The target is a bacterial SMI1/KNR4 family protein, possibly a single domain of it. Its binding site combines the face of an N-terminal helix with the edge of a β-strand and the adjoining loops.

Target sequence: MTVRDFLHDIYTVADSSPICGIPAIRRLTASAINLRIPVSSGQFIDAFFNEQTGRTAFAFIENEKRLFGADNTGGWHVHPFDNPDLHETRDEAMVFSDFIKLIEARLQNKQA

Starting minibinder, 63 residues: NPPIEIKGFSLEDATEIAELSHEFLTKEQFQDFLQRFLEGMKISGDVDVEDLKKVQKKLMARF

Predicted complex (target, then binder):
């Protein structure tokens, strides 16, 4: 996977998502990309990918606090909504569409 | 609003990224992106200004 492939995936998933605004590239180097994706209610997602190392990270942020996260530093794990300080091991890699679906599910349950 | 932080990209690689973004953005959104992108490329100092002007003209002509 390249930086271009990662960007394409972010755009594709965000375009089809009811909660995502327009992804904004914030940093671009020869091997890595950082994007910020606005979400409804003044929240955003930071997304990072390094094509040389394969390092990937997603963070759902509100008011400078990470509410939920996933990254593959030391193996894939999540920082769950109920306690973002935890590291919950995940056997399967997470792509952006997986991350978005989990946020969508959480936000729908909160709207009850 | 702030320039995109760009380092180490060739003009060709950077143009490919801009062409990809063009596929997903409206004209107004792409103009904002392109301004931030070209300013970031100019600040990096990796690319000649005259080449950046040619790329800007080429990409905007696709609208």
């Amino acid at each position: 996977m390249t930086v271009r492939d990662f960007l394409h995936d972010i755009y594709t998933v965000a375009d089809s998502s009811p909660i995502c605004g327009i992804p904004a590239i914030r940093r671009l180097t020869a091997s890595a990309i950082n994007l910020r994706i606005p979400v409804s209610s003044g929240q955003f997602i930071d997304a990072f990918f390094n094509e040389q190392t394969g390092r990937t990270a997603f963070a759902f942020i509100e008011n400078e606090k990470r509410l939920f996260g996933a990254d593959n530093t030391g193996g894939w794990h999540v920082h769950p909504f109920d306690n973002p300080d935890l590291h919950e091991t995940r056997d399967e890699a997470m792509v952006f569409s997986d991350f978005i679906k989990l946020i969508e599910a959480r936000l729908q349950n909160k709207q009850a | 609003n702030p320039p995109i932080e760009i380092k180490g990209f060739s003009l060709e690689d950077a143009t490919e990224i801009a062409e990809l973004s063009h596929e997903f953005l409206t004209k107004e959104q792409f103009q904002d992106f392109l301004q931030r992108f070209l300013e970031g490329m100019k600040i990096s100092g990796d690319v000649d200004v005259e080449d950046l002007k040619k790329v800007q003209k080429k990409l905007m002509a696709r609208f």

All structures and binding effects described here are computed, and none was measured experimentally. Each design makes substitutions in the template, meaning the best binder so far, and is compared with it. The starting minibinder is the first template.

## Design 1

With p.Ile4Gln + p.Gln29Lys, predicted affinity is far lower. In the template, loop residue Ile4 rests on target Ile25, and Gln29 of helix 2 meets target Ile22. The variant cannot be placed reliably. Added polarity and charge probably suit these isoleucines poorly, though neither substitution can be singled out.

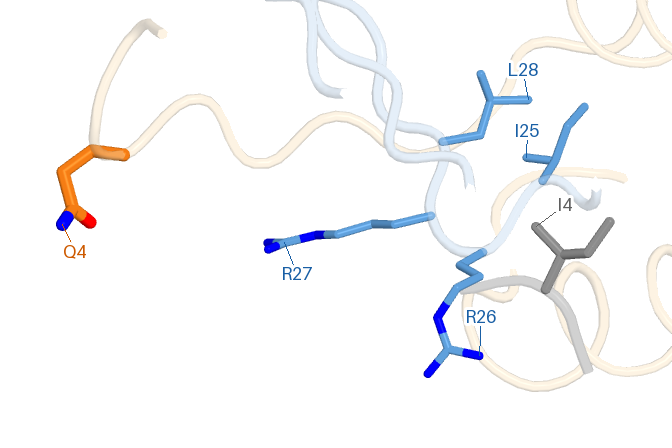
p.Ile4Gln, overlaid on the template pose near target Ile25 to Leu28, with the old side chain gray, the new one orange and target residues blue. Here and below, any dashes link polar atoms that lie close in one sampled model; some don't hold up in repeat predictions, and the text doesn't count them.

## Design 2

The substitution p.Phe37His gives a much poorer predicted binder. Phe37, in helix 2, has no consistent target contact in the template, and the variant's pose is uncertain, so contacts do not explain the loss. A more polar ring might disturb hydrophobic packing within the binder or beside the interface.

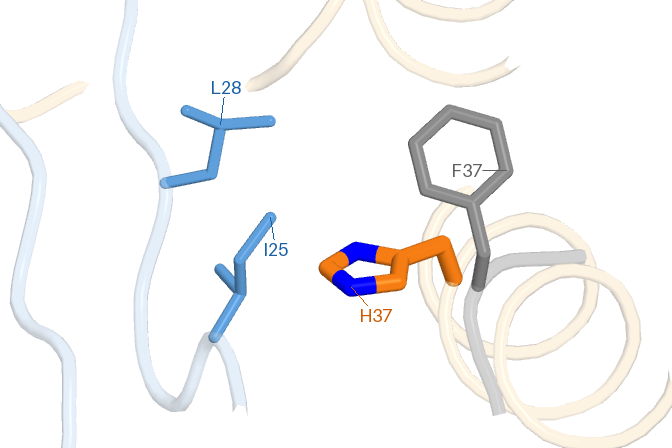
p.Phe37His, overlaid on the template pose near target Ile25 and Leu28.

## Design 3

The combination p.Glu5Ser + p.Lys7Val + p.Phe24Leu greatly underperforms in silico. The template's strand forms backbone hydrogen bonds through Glu5 to target Arg26 and Leu28, and through Lys7 to target Leu28 and Ala30. Glu5 also makes a salt bridge with target Arg27, while Phe24 of helix 1 covers target His8, Tyr11 and Thr12. No dependable pose emerges for the variant, but losing the charge or the ring could contribute.

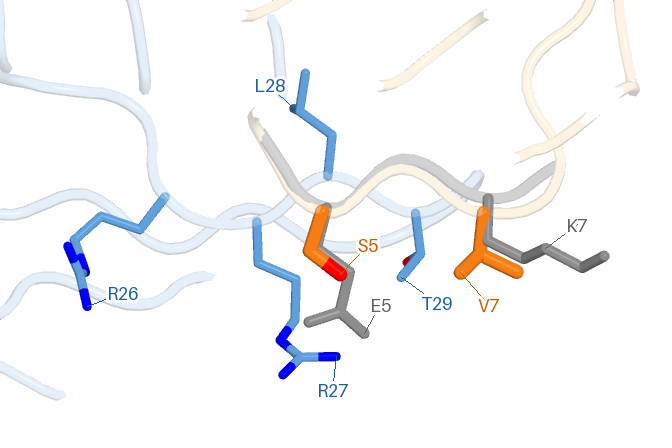
p.Glu5Ser + p.Lys7Val beside target Arg26 to Thr29.

## Design 4

The modelled interaction gets far weaker with p.Lys7Tyr + p.Ile17Thr + p.Leu20Glu. Besides altering the strand, this replaces two hydrophobic residues of helix 1: Ile17, against target Arg4, Leu7 and Leu28, and Leu20, against target Arg4, Leu7 and His8. The new contacts are unresolved, but burying polar groups around target Leu7 is plausibly costly.

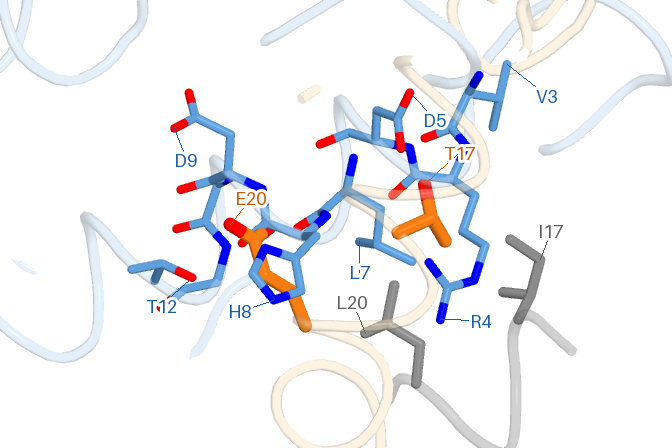
p.Ile17Thr + p.Leu20Glu, overlaid on the template pose near target Arg4, Leu7, His8 and Tyr11.

## Design 5

On its own, p.Leu25Asp is predicted to diminish binding sharply. Leu25, in the loop between the binder's helices, only grazes target Tyr11 and Ile22, and the variant has no trustworthy placement. Such light contact hardly explains the loss, which may instead reflect putting a carboxylate in nonpolar surroundings.

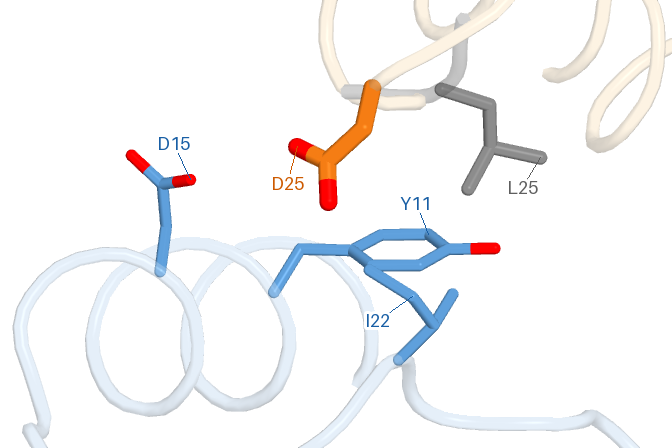
p.Leu25Asp, overlaid on the template pose near target Tyr11, Asp15 and Ile22.

## Design 6

Predicted affinity is much lower for p.Glu5Gln + p.Leu20Pro + p.Ser21Ala. Glutamine lacks the charge that pairs with target Arg27, and alanine lacks the hydroxyl of Ser21, which hydrogen-bonds to target Tyr11 in the template. Proline may also distort helix 1. Any of these could matter, and the variant's binding mode is undetermined.

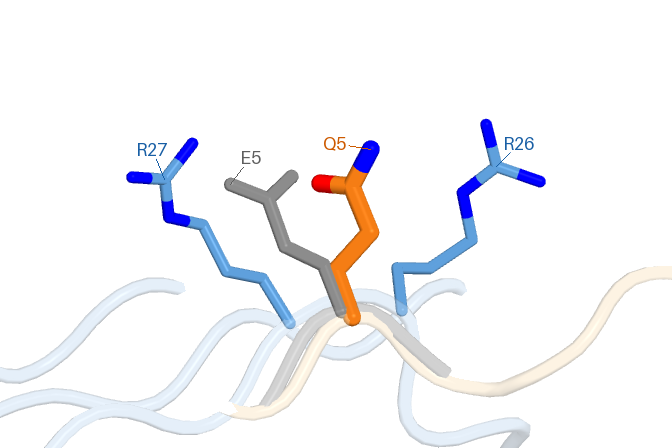
p.Glu5Gln beside target Arg26 and Arg27.

## Design 7

The p.Ile4Glu variant is a far poorer predicted binder. An acid replaces the loop side chain that lies against target Ile25, and no convincing pose results. Together with design 1, this suggests that position 4 needs hydrophobic character.

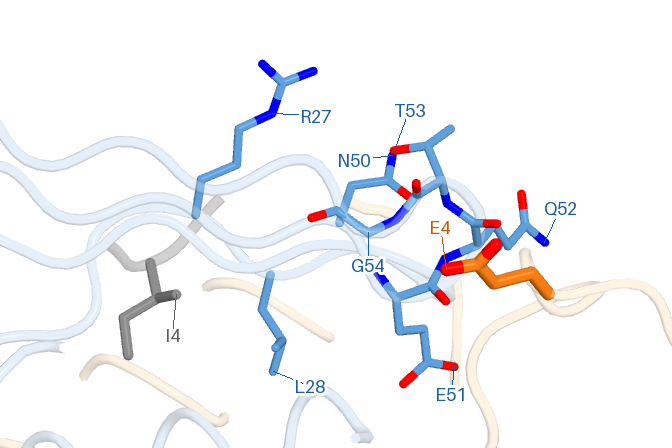
p.Ile4Glu, overlaid on the template pose with target Arg27, Leu28 and Asn50 to Gly54.

## Design 8

With p.Phe24Ser, the modelled interaction gets weaker. Although the variant's placement is unclear, serine is probably too small and polar to replace a ring spanning target His8, Tyr11 and Thr12. The starting minibinder remains the template.

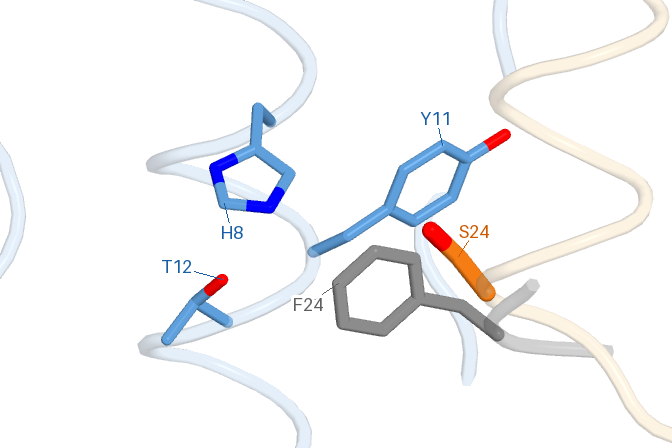
p.Phe24Ser beside target His8, Tyr11 and Thr12.

## Design 9

The combination p.Phe9Leu + p.Phe24Tyr + p.Met41Val outperforms in silico and becomes the template. Loop residue Leu9 keeps the packing against target Leu28, Thr29 and Ala30. Tyr24 stays on target His8 and Tyr11, adding a hydrogen bond to the histidine but leaving Thr12. Position 41, in helix 2, has no persistent target contact either way.

Elsewhere, binder Glu16 gains a backbone hydrogen bond with target Arg4, binder Lys7 loses its bond to target Ala30, and binder Ile17 parts from target Arg4 and Leu7. These mixed changes identify no single cause.

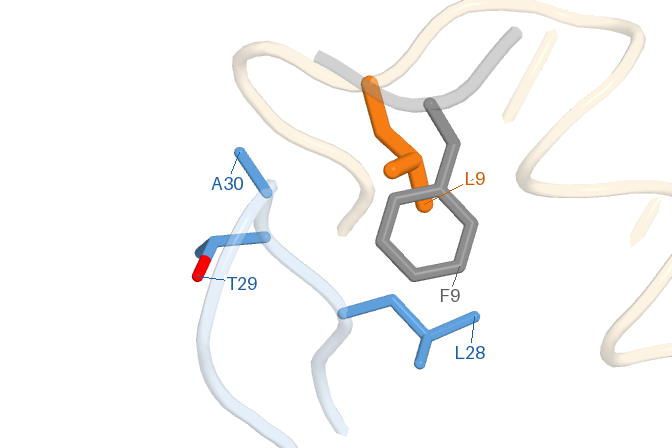
p.Phe9Leu beside target Leu28, Thr29 and Ala30.

## Design 10

On its own, p.Leu20Val is predicted to boost binding greatly, and it is carried forward. Leu20 touches target Arg4 and Leu7 in the template, whereas Val20 also reaches His8. The bond from binder Glu16 to target Arg4 disappears. Leucine likewise reached target His8 in the starting design, so the gain may owe more to the snug fit of a shorter hydrophobic side chain than to that contact.

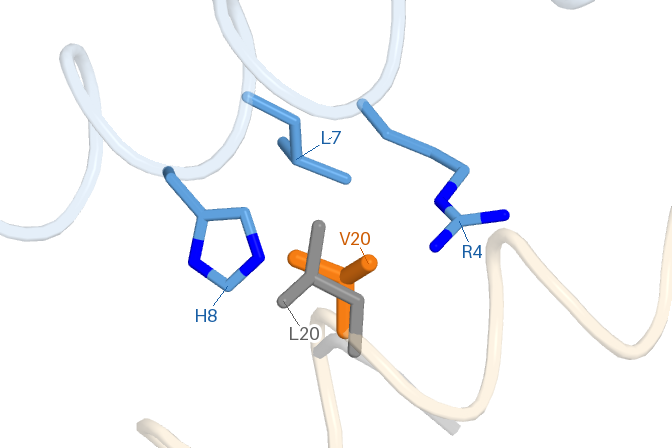
p.Leu20Val beside target Arg4, Leu7 and His8.

## Design 11

Predicted affinity is higher with p.Ala18Met + p.Tyr24Phe, and both enter the template. The restored Phe24 gives up the hydrogen bond to target His8 but again covers Thr12 along with His8 and Tyr11. Binder Glu23 now bonds to that histidine, perhaps making the tyrosine hydroxyl unnecessary. Position 18, in helix 1, engages the target steadily in neither form, although an indirect contribution is possible.

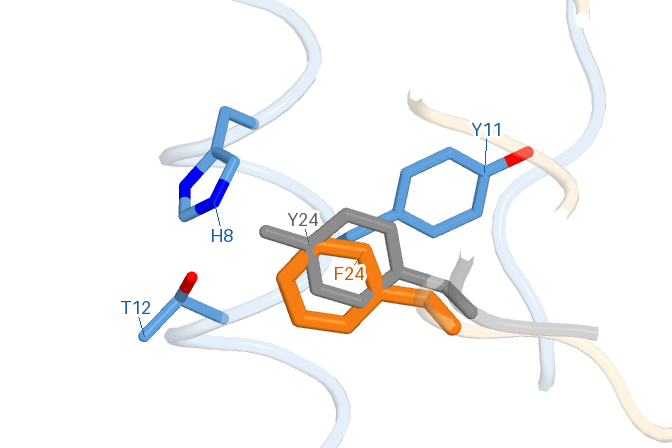
p.Tyr24Phe beside target His8, Tyr11 and Thr12.

## Design 12

The pair p.Lys7Glu + p.Leu9Ala leaves predicted affinity about the same and is not retained. Glu7 preserves the backbone bonds that Lys7 makes to target Leu28 and Ala30 in this template, and adds a salt bridge to target Arg27. Leu9 by now only brushes target Thr29, whereas Ala9 and binder Ile6 settle against target Leu28. The added contacts bring no evident net benefit.

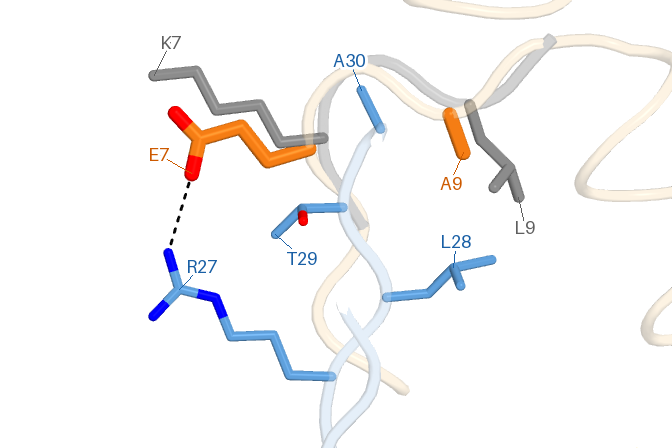
p.Lys7Glu + p.Leu9Ala beside target Arg27 to Ala30.

## Design 13

In silico, p.Asp13Glu + p.Ala14Leu + p.Thr26Asn roughly matches the template, which stays in place. Either acid at position 13 of helix 1 just skims target Ala30, while neighboring position 14 and loop position 26 remain without stable target contacts. Binder Leu9 gains packing against target Thr29 and Ala30, but the substitutions themselves appear peripheral.

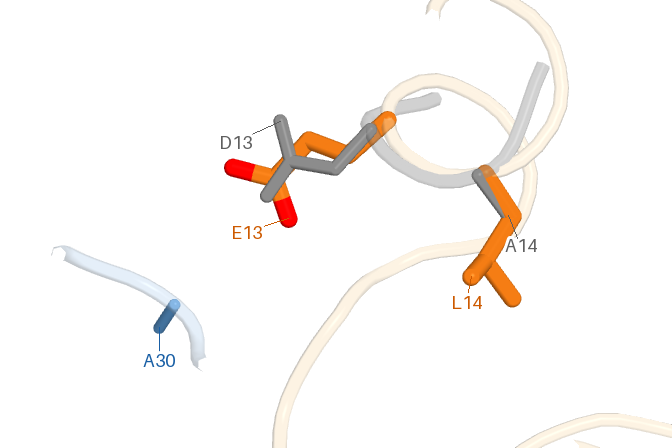
p.Asp13Glu + p.Ala14Leu beside target Ala30.

## Design 14

Alone, p.Lys7Glu gives a comparable predicted binder, and the template is unchanged. The salt bridge to target Arg27 forms again, and the backbone bonds persist. Position 7 seems to work mainly through its backbone, perhaps because binder Glu5 already pairs with that arginine.

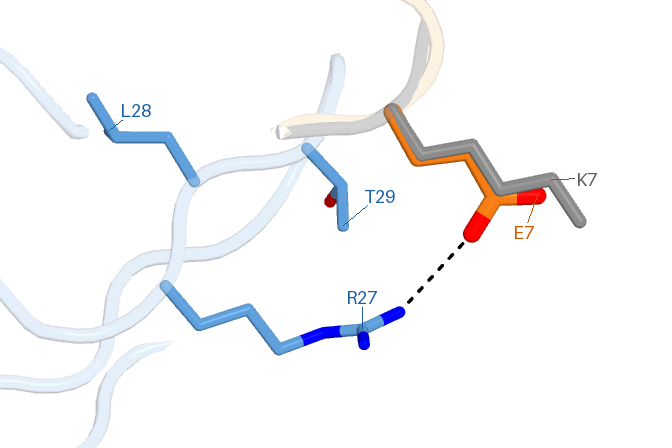
p.Lys7Glu beside target Arg27, Leu28 and Thr29.

## Design 15

With p.Glu5Tyr + p.Asp13Trp + p.Val20Asn, the modelled interaction gets much weaker. Tyr5 keeps the strand pairing and still lies on target Arg27, but without the salt bridge. Trp13 trades a faint contact with target Ala30 for packing against Val3. Where Val20 nestles among target Arg4, Leu7, His8 and Tyr11, Asn20 packs against only Leu7 and His8 and bonds to the Arg4 backbone.

Binder Glu23 also loses its bond to target His8, and binder Leu25 its packing against target Tyr11. The missing charge and the polar residue at position 20 are plausible causes, though neither is isolated.

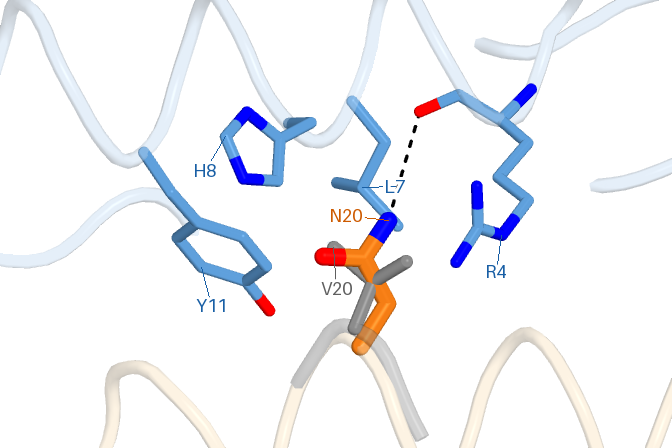
p.Val20Asn beside target Arg4, Leu7, His8 and Tyr11.

## Design 16

Predicted binding is essentially unchanged by p.Asp13Leu + p.Phe24Trp, so neither is kept. Leu13 reaches target Val3, and Trp24 extends the phenylalanine's footprint to target Asp15. Binder Glu16 now touches target Arg4, while binder Glu23 loses its bond to target His8. The site appears to accommodate a larger ring without a clear reward.

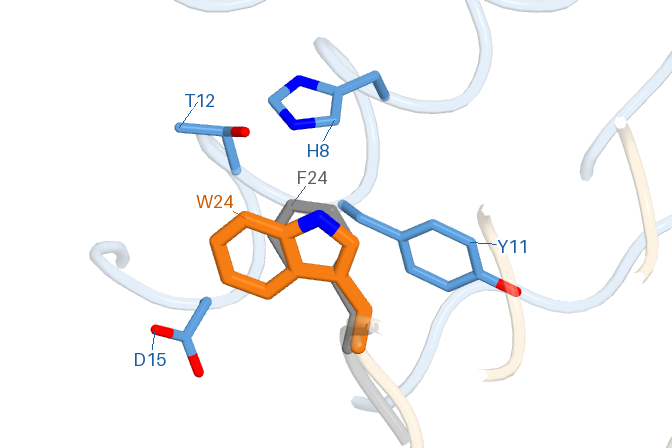
p.Phe24Trp beside target His8, Tyr11, Thr12 and Asp15.

## Overall result

Design 11 is the best of the series and a far better predicted binder than the start. It carries p.Phe9Leu + p.Ala18Met + p.Leu20Val + p.Met41Val, with position 24 back to phenylalanine.

Final sequence: NPPIEIKGLSLEDATEIMEVSHEFLTKEQFQDFLQRFLEGVKISGDVDVEDLKKVQKKLMARF

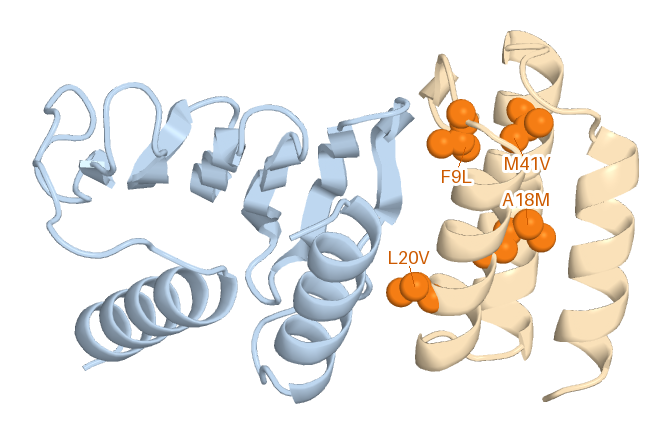
The whole final complex, with the target pale blue, the binder pale orange and side chains that differ from the start as orange spheres.

## What the target favors

Along the target's strand, the predictions favor backbone pairing through binder positions 5 and 7. Glutamate at 5 complements target Arg27, while 7 accepts lysine or glutamate. Hydrophobic Ile4 and Phe37 of the binder meet target Ile25 and Leu28, respectively, in the final model. Binder Arg36 bonds to the backbone of target Ile25, and binder Gln29 rests on target Ile22.

Against the target's helix, they favor a largely nonpolar binder face: Ile17, a compact valine at 20, an aromatic ring at 24 and Leu25. Binder Ser21 and Glu23 supply hydrogen bonds to target Tyr11 and His8, respectively.

Single substitutions argue against acids at binder positions 4 and 25, serine at 24 and histidine at 37. Combined substitutions suggest, less firmly, avoiding polar residues at 17 and 20, proline at 20 and loss of the charge at 5. Extra contacts from positions 7, 9 and 13 bring no clear predicted gain.